Designing a minibinder against a bacterial GIY-YIG domain-containing protein

A phenylalanine on a short helix near the target's C-terminus marks this site, with strands on one side and an acidic tail beyond it. The target is a bacterial GIY-YIG domain-containing protein, possibly just one domain of it, and the binder is a helical miniprotein of 68 residues. All structures and changes in binding described here come from computer prediction, not from laboratory measurement.

Target sequence: MRTPVDYMYVYILASDIGVLYIGVTNNLYDRVVQHRMKLNRGFTTEKQCTKLVYFEIHDTPGEAIEREKQIKGWRREKKKRLIGSLNPPWIDLTLFLPRSDEDLDV

Starting binder: MSIEERVEEALKSEANRIALRWLRKKLGMSKKEAKEILKKYLRKNNVKTRQDALAIAIKIMIDEYLKQ

In silico complex, binder last:
């Protein structure tokens, strides 16, 4: 039995035209699915940020929230450099995430 | 601690156990093949945190995905 850890993800979603969204969550897979299922599929779907291009883990919610604020304040080019440090080809990283109910082992 | 000891400790982390299963499931590798690939990357990097280990696993999966 292990002690619960209260960690959070900071993540970046991209649209087809390169619009970036920065967020924080305690369940990355479910949050990305929520972004994809939004009813904002109208006339600007190419601007919807649904492609997971970056994420990182923080040990506490406070650290994650501060990191989110920090990244949001960056110029676009600095955000792109952060993405490129992990994911130069900008592949949709959702492909590699475990689902919340099936792939998580303890 | 030696490099090999750090690699063996990193392999025991929950992040690397998950990564090992992803590599096997997504790439069709044997457990031994996936473990050896992961060890190679862990030796090259100073893995100290959960994020370090997860980032390495993701980089491996990206590299293998691009070969297809």
């Amino acid at each position: 039995m292990r002690t619960p850890v209260d960690y959070m993800y900071v993540y970046i979603l991209a649209s087809d035209i390169g619009v970036l969204y920065i967020g924080v969550t305690n369940n990355l897979y479910d949050r990305v699915v929520q972004h994809r299922m939004k009813l904002n599929r109208g006339f600007t779907t190419e601007k919807q940020c649904t492609k997971l291009v970056y994420f990182e883990i923080h040990d506490t919610p406070g650290e994650a929230i501060e990191r989110e604020k920090q990244i949001k304040g960056w110029r676009r080019e600095k955000k792109k450099r952060l993405i490129g440090s992990l994911n130069p080809p900008w592949i949709d990283l959702t492909l590699f995430l475990p689902r919340s109910d099936e792939d998580l082992d303890v | 601690m030696s490099i090999e000891e750090r690699v063996e400790e990193a392999l025991k982390s929950e992040a690397n156990r998950i990564a090992l299963r992803w590599l096997r499931k997504k790439l069709g590798m044997s457990k031994k093949e996936a473990k050896e690939i992961l060890k190679k990357y862990l030796r090259k990097n100073n893995v100290k945190t959960r994020q370090d280990a997860l980032a390495i696993a993701i980089k491996i999966m990206i590299d293998e995905y691009l070969k297809q």

That phenylalanine is target F96, and the starting binder meets it with W22 from helix 2 and with M61, I62 and Y65 from helix 4. Earlier in helix 4, binder R50, Q51 and L54 lie along target residues F55 to D59. Substitutions are always in the binder. Each variant is built on and compared with the template, meaning the best design so far.

1. Q: What do R50→K and Y65→N, both in helix 4, do to the starting design? A: Predicted binding is reduced. K50 keeps the salt bridge to target D59 and packs against target Y7 in place of I57. Y65 rests on target I91, L95 and F96, whereas the small, polar N65 makes no lasting contact. Binder K26 picks up F96. Losing the aromatic cover over a hydrophobic patch is the likelier cost, although the two substitutions are not tested separately.

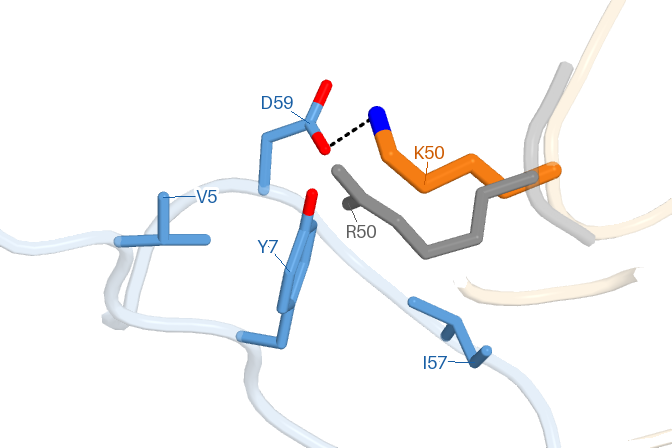
R50→K near target Y7, I57 and D59, with the old side chain in gray, the new one in orange and target residues in blue. Only one of the repeated predictions is pictured each time, with dashes for its possible hydrogen bonds; the text goes by what most predictions agree on, which may be fewer bonds.

2. Q: What follows from W22→L in helix 2 together with L66→P in helix 4? A: Predicted affinity falls, and the model cannot place the binder with confidence. In the template, W22 packs against target F96 and P98, while L66 only grazes target P89 and I91. Leucine offers less surface than tryptophan, and proline tends to disrupt a helix, so either could be responsible.

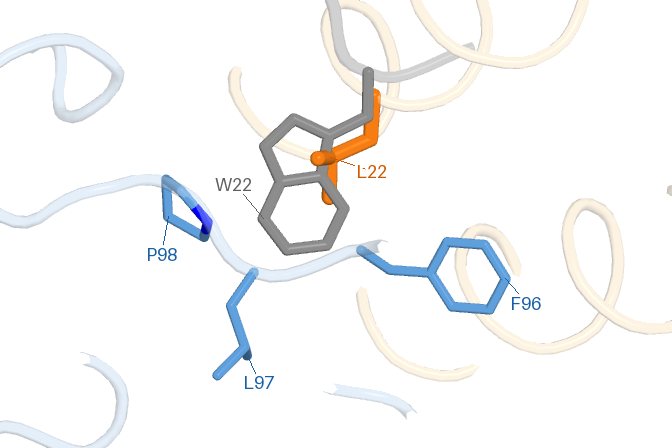
W22→L beside target F96, L97 and P98, with the variant laid onto the earlier design's pose.

3. Q: How does the template respond to Q51→K and M61→A, both in helix 4? A: Predicted binding is weaker, with no reliable pose. Q51 ordinarily lies against target E56 and hydrogen-bonds to the backbone of target I57, and M61 packs on target F96. Lysine lacks glutamine's amide and alanine has little of methionine's reach, but their separate effects are unknown.

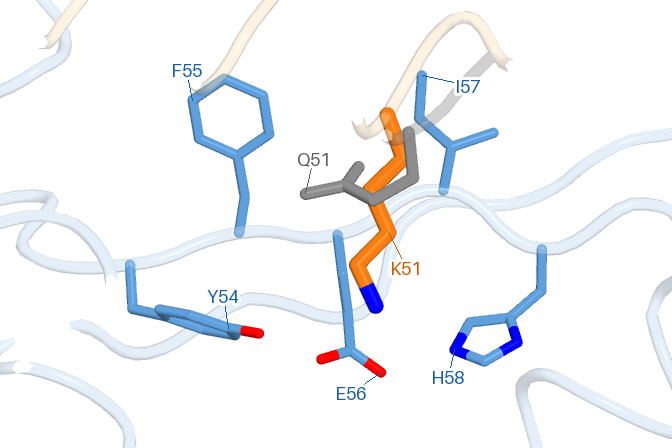
Q51→K near target F55, E56 and I57, with the variant laid onto the earlier design's pose.

4. Q: What about Q51→L and M61→V at the same positions? A: Predicted affinity falls sharply, and the binder's placement is again uncertain. Leucine's side chain cannot hydrogen-bond to the target's I57 backbone. Valine is shorter than methionine and less comfortable in a helix, so it may serve target F96 poorly. Either or both could contribute.

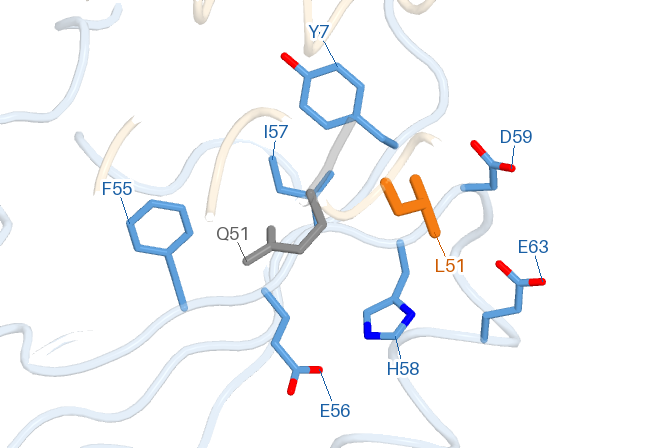
Q51→L with target F55, E56, I57 and H58.

5. Q: What does Q51→T do on its own? A: It reduces predicted binding and leaves no trustworthy pose. With M61 intact, a change at position 51 is evidently enough to unsettle the modelled complex. Threonine is polar, but it may be too short to reproduce glutamine's contacts with target E56 and I57.

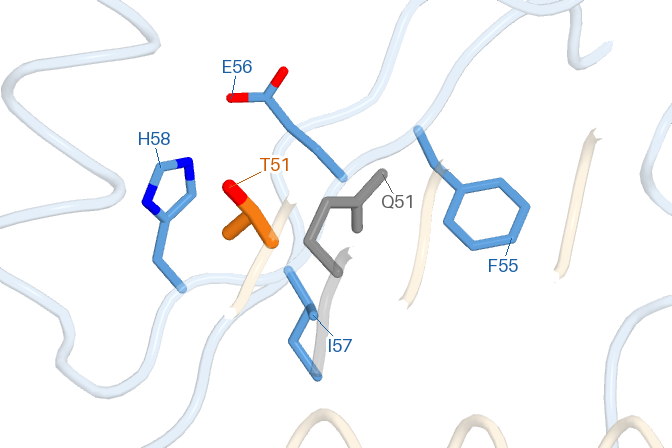
Q51→T beside target F55, E56, I57 and H58.

6. Q: What is the effect of Q51→Y? A: Predicted binding is much weaker, once more without a dependable pose. Tyrosine has length and a hydrogen-bonding group, but its ring is bulky and rigid. Taken together, the lysine, leucine, threonine and tyrosine variants suggest that a slim, flexible, neutral amide suits this spot beside the target's strand.

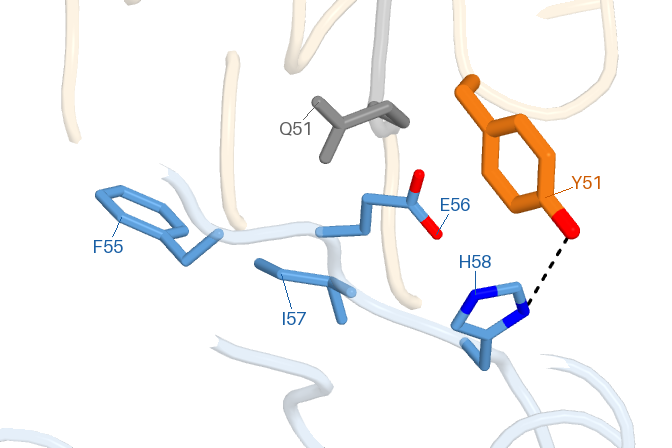
Q51→Y beside target F55, E56, I57 and H58.

7. Q: How does W22→Y in helix 2 fare? A: Predicted binding is improved. Tryptophan packs on target F96 and P98, and tyrosine shifts to L95 and F96, perhaps because the smaller aromatic ring fits better against that helix. Elsewhere, binder E14 gains a hydrogen bond to target Y9 and binder L54 reaches target E56. Binder I62 leaves target P89, and Q51 loses its backbone hydrogen bond, so that particular bond appears dispensable. The template now carries Y22.

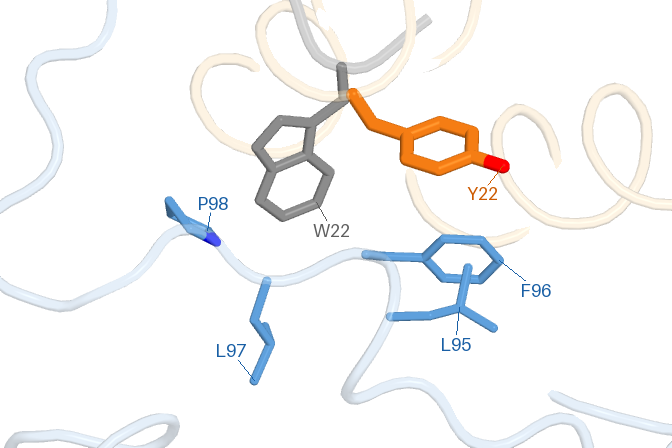
W22→Y with target L95, F96, L97 and P98.

8. Q: What happens with L20→F and R21→W, neighbors in helix 2? A: Predicted affinity rises. L20 has no stable target contact, whereas F20 reaches the target's last residue, V106. R21 packs on target P98 and L104 and forms a salt bridge with E102. W21 keeps those partners, replaces the salt bridge with a hydrogen bond, and adds target L97 and V106. Binder Q51 also regains its backbone bond. The rings plausibly give the tail's nonpolar residues a broad surface to rest on, though the credit cannot be divided. Both substitutions join the template.

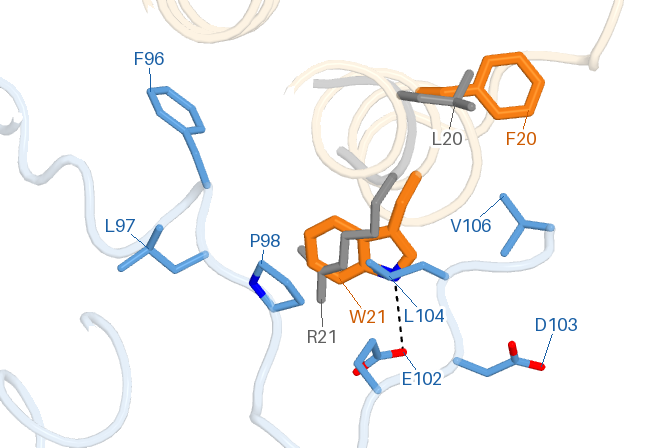
L20→F and R21→W among target L97, P98, E102, L104 and V106.

9. Q: What comes of E14→W with Y22→L, both in helix 2? A: Predicted binding is weaker. E14 forms a salt bridge with target R2 and a hydrogen bond with target Y7. W14 instead packs on Y7 and L104 and makes a backbone hydrogen bond with target D59. L22 still touches target F96, but binder F20 loses target V106 and binder W21 loses its bond to E102. The cost could lie in the bulk at 14, the missing ring at 22, or both.

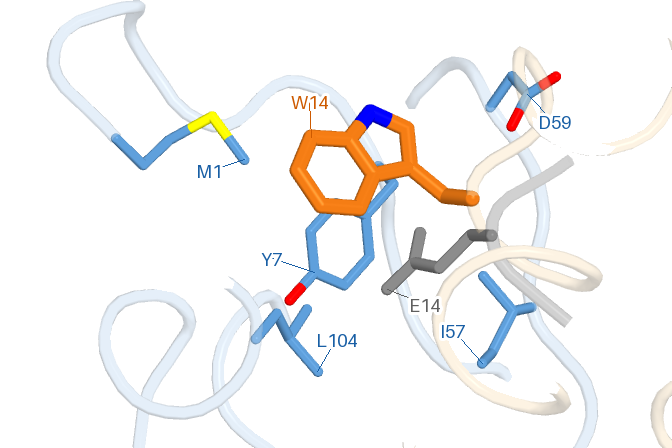
E14→W near target Y7, I57, D59 and L104, with the old binder laid onto the new pose.

10. Q: How do L54→F and I62→V in helix 4 affect the template? A: Predicted affinity drops steeply. F54 contacts the same target residues as leucine: F55, E56 and I57. V62 keeps target N87 and gains P89, but loses L93 and F96, and binder W21 gives up part of its hold on the tail. Valine may be too short to fill this hydrophobic spot, although crowding by F54 cannot be excluded.

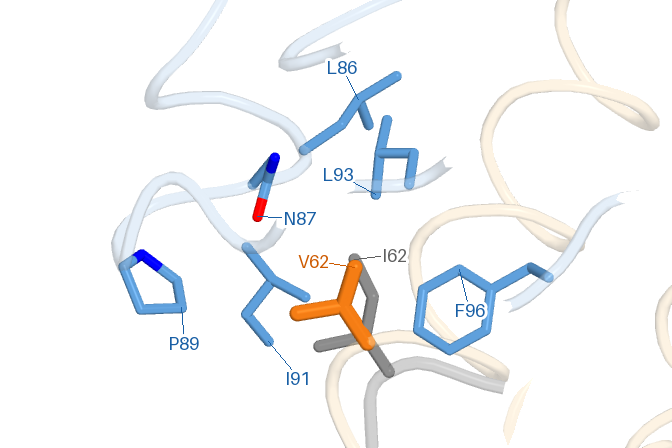
I62→V among target N87, P89, L93 and F96.

11. Q: What results from Y22→L in helix 2 plus R50→N in helix 4? A: Predicted binding is reduced. L22 maintains contact with target F96. R50 packs on target Y7 and I57 and forms a salt bridge with D59, while N50 offers only a hydrogen bond to D59. The loss of charge and reach is a plausible cause, but so is the leucine, which this variant shares with variants 2 and 9.

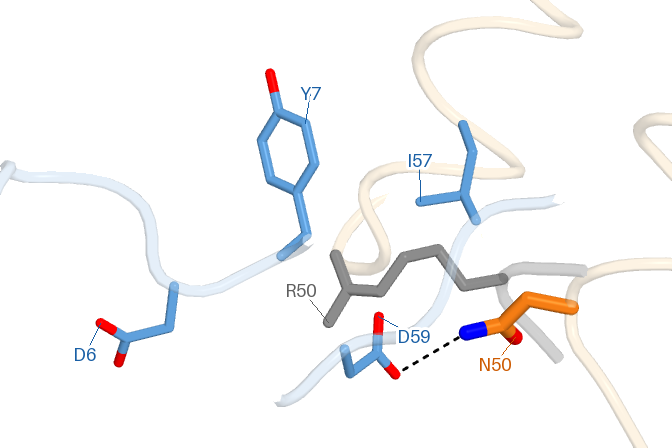
R50→N near target Y7, I57 and D59.

12. Q: What does R50→Y do alone? A: Predicted binding is far weaker. Y50 merely lies against target D59, without arginine's salt bridge or its packing on target Y7 and I57. Since nothing else is substituted, this supports the inference that a long, positively charged side chain suits this acidic spot.

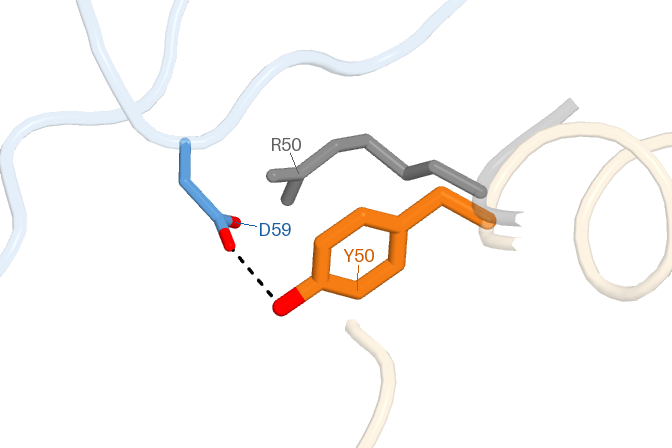
R50→Y beside target D59, with the old binder laid onto the new pose.

13. Q: What is the effect of E14→P in helix 2? A: Predicted affinity rises sharply. Glutamate's polar links to target R2 and Y7 give way to proline packing on Y7 and I57. Binder I18 gains target L104, R24 hydrogen-bonds to the backbone of target V106, and Q51 bonds to target Y54, while W21's bond to target E102 is lost. A compact nonpolar ring may seat the helix better than either glutamate or bulky tryptophan. P14 is carried into the template.

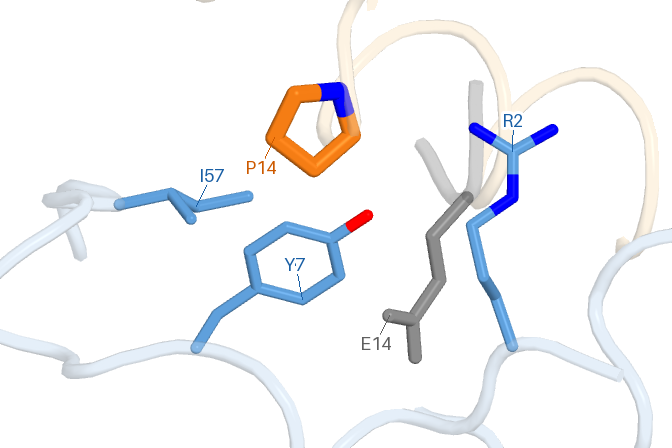
E14→P with target R2, Y7 and I57.

14. Q: How does the template respond to Y22→R? A: Predicted binding is greatly reduced. R22 still packs on target F96 and adds hydrogen bonds to the backbone of target L95 and L97. Elsewhere, binder P14 loses target I57 and binder R17 loses target L104, while helix 4 gains contacts along the strand. These changes do not clearly explain so large a drop. A charged group may be a poor replacement for an aromatic ring on this hydrophobic surface.

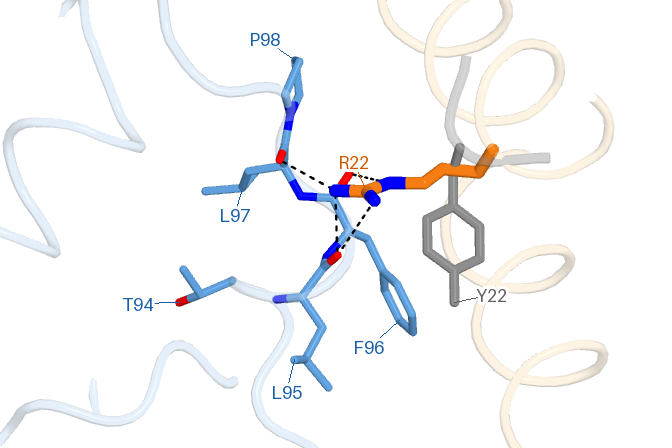
Y22→R beside target L95, F96 and L97.

15. Q: What follows from R24→M in helix 2? A: Predicted affinity falls. Methionine preserves the packing on target V106 but cannot make arginine's hydrogen bond to its backbone, and binder W21 loses V106 too. Arginine probably helps hold the end of the tail in place.

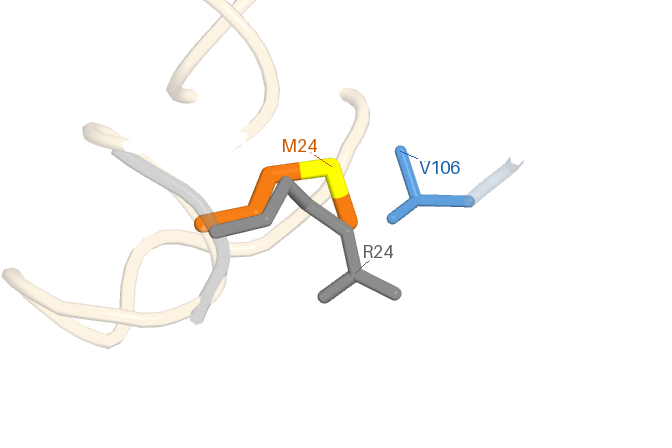
R24→M beside target V106.

16. Q: What does A55→G in helix 4 do? A: It weakens predicted binding. Both alanine and glycine only brush target L86, so local contacts explain little. Farther away, binder R24 loses its hydrogen bond to target V106. Glycine's flexibility may make the helix less stable.

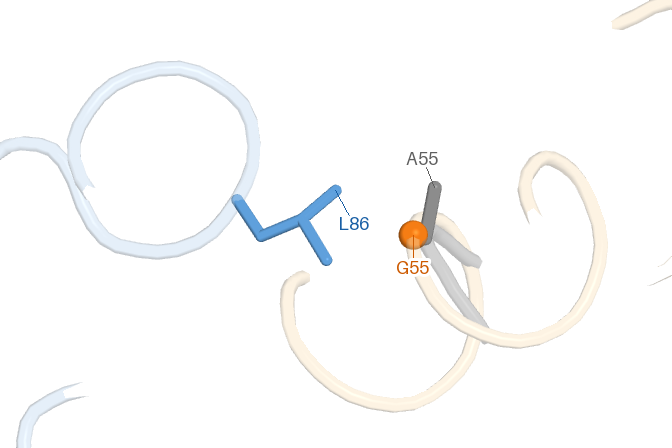
A55→G near target L86.

17. Q: What happens with W21→Y in helix 2 and R50→H in helix 4? A: Predicted binding is reduced. Y21 keeps target P98, E102 and L104 and hydrogen-bonds to E102, but misses L97 and V106. By now R50 forms salt bridges with target D59 and E63, whereas the shorter, mostly neutral H50 scarcely reaches D59. Binder Q51 also loses its bond to target Y54. Either substitution could account for the decline.

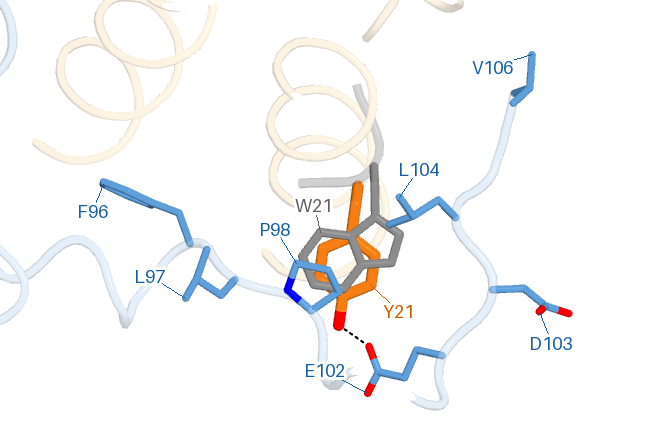
W21→Y among target L97, P98, E102, L104 and V106.

The best design is variant 13, which carries E14→P, L20→F, R21→W and W22→Y. Its predicted binding is much stronger than that of the starting design, and its interface is modelled with confidence.

Final binder: MSIEERVEEALKSPANRIAFWYLRKKLGMSKKEAKEILKKYLRKNNVKTRQDALAIAIKIMIDEYLKQ

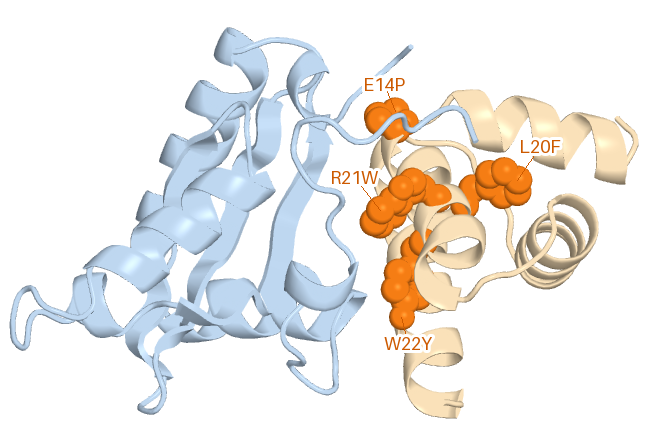
The whole final complex, with the target in pale blue, the binder in pale orange and side chains that differ from the start as orange spheres.

The predictions favor a binder that covers the hydrophobic surface around target F96 with tyrosine at 22 and the large nonpolar side chains of M61, I62 and Y65, with L54 and I58 on nearby target L86. Along the target's strands and the adjoining acidic residues, they favor a compact proline at 14 against Y7 and I57, glutamine at 51 near Y54, and arginine at 50 for D59 and E63. For the target's tail, they favor aromatic rings at 20 and 21, supported by I18, and an arginine at 24 that can hydrogen-bond to V106.

Single substitutions argue against arginine at 22, methionine at 24, tyrosine at 50, threonine or tyrosine at 51, and glycine at 55. Smaller side chains at 21, 61, 62 and 65, leucine at 22 and proline at 66 also look unfavorable in the predictions, but that evidence comes only from paired substitutions.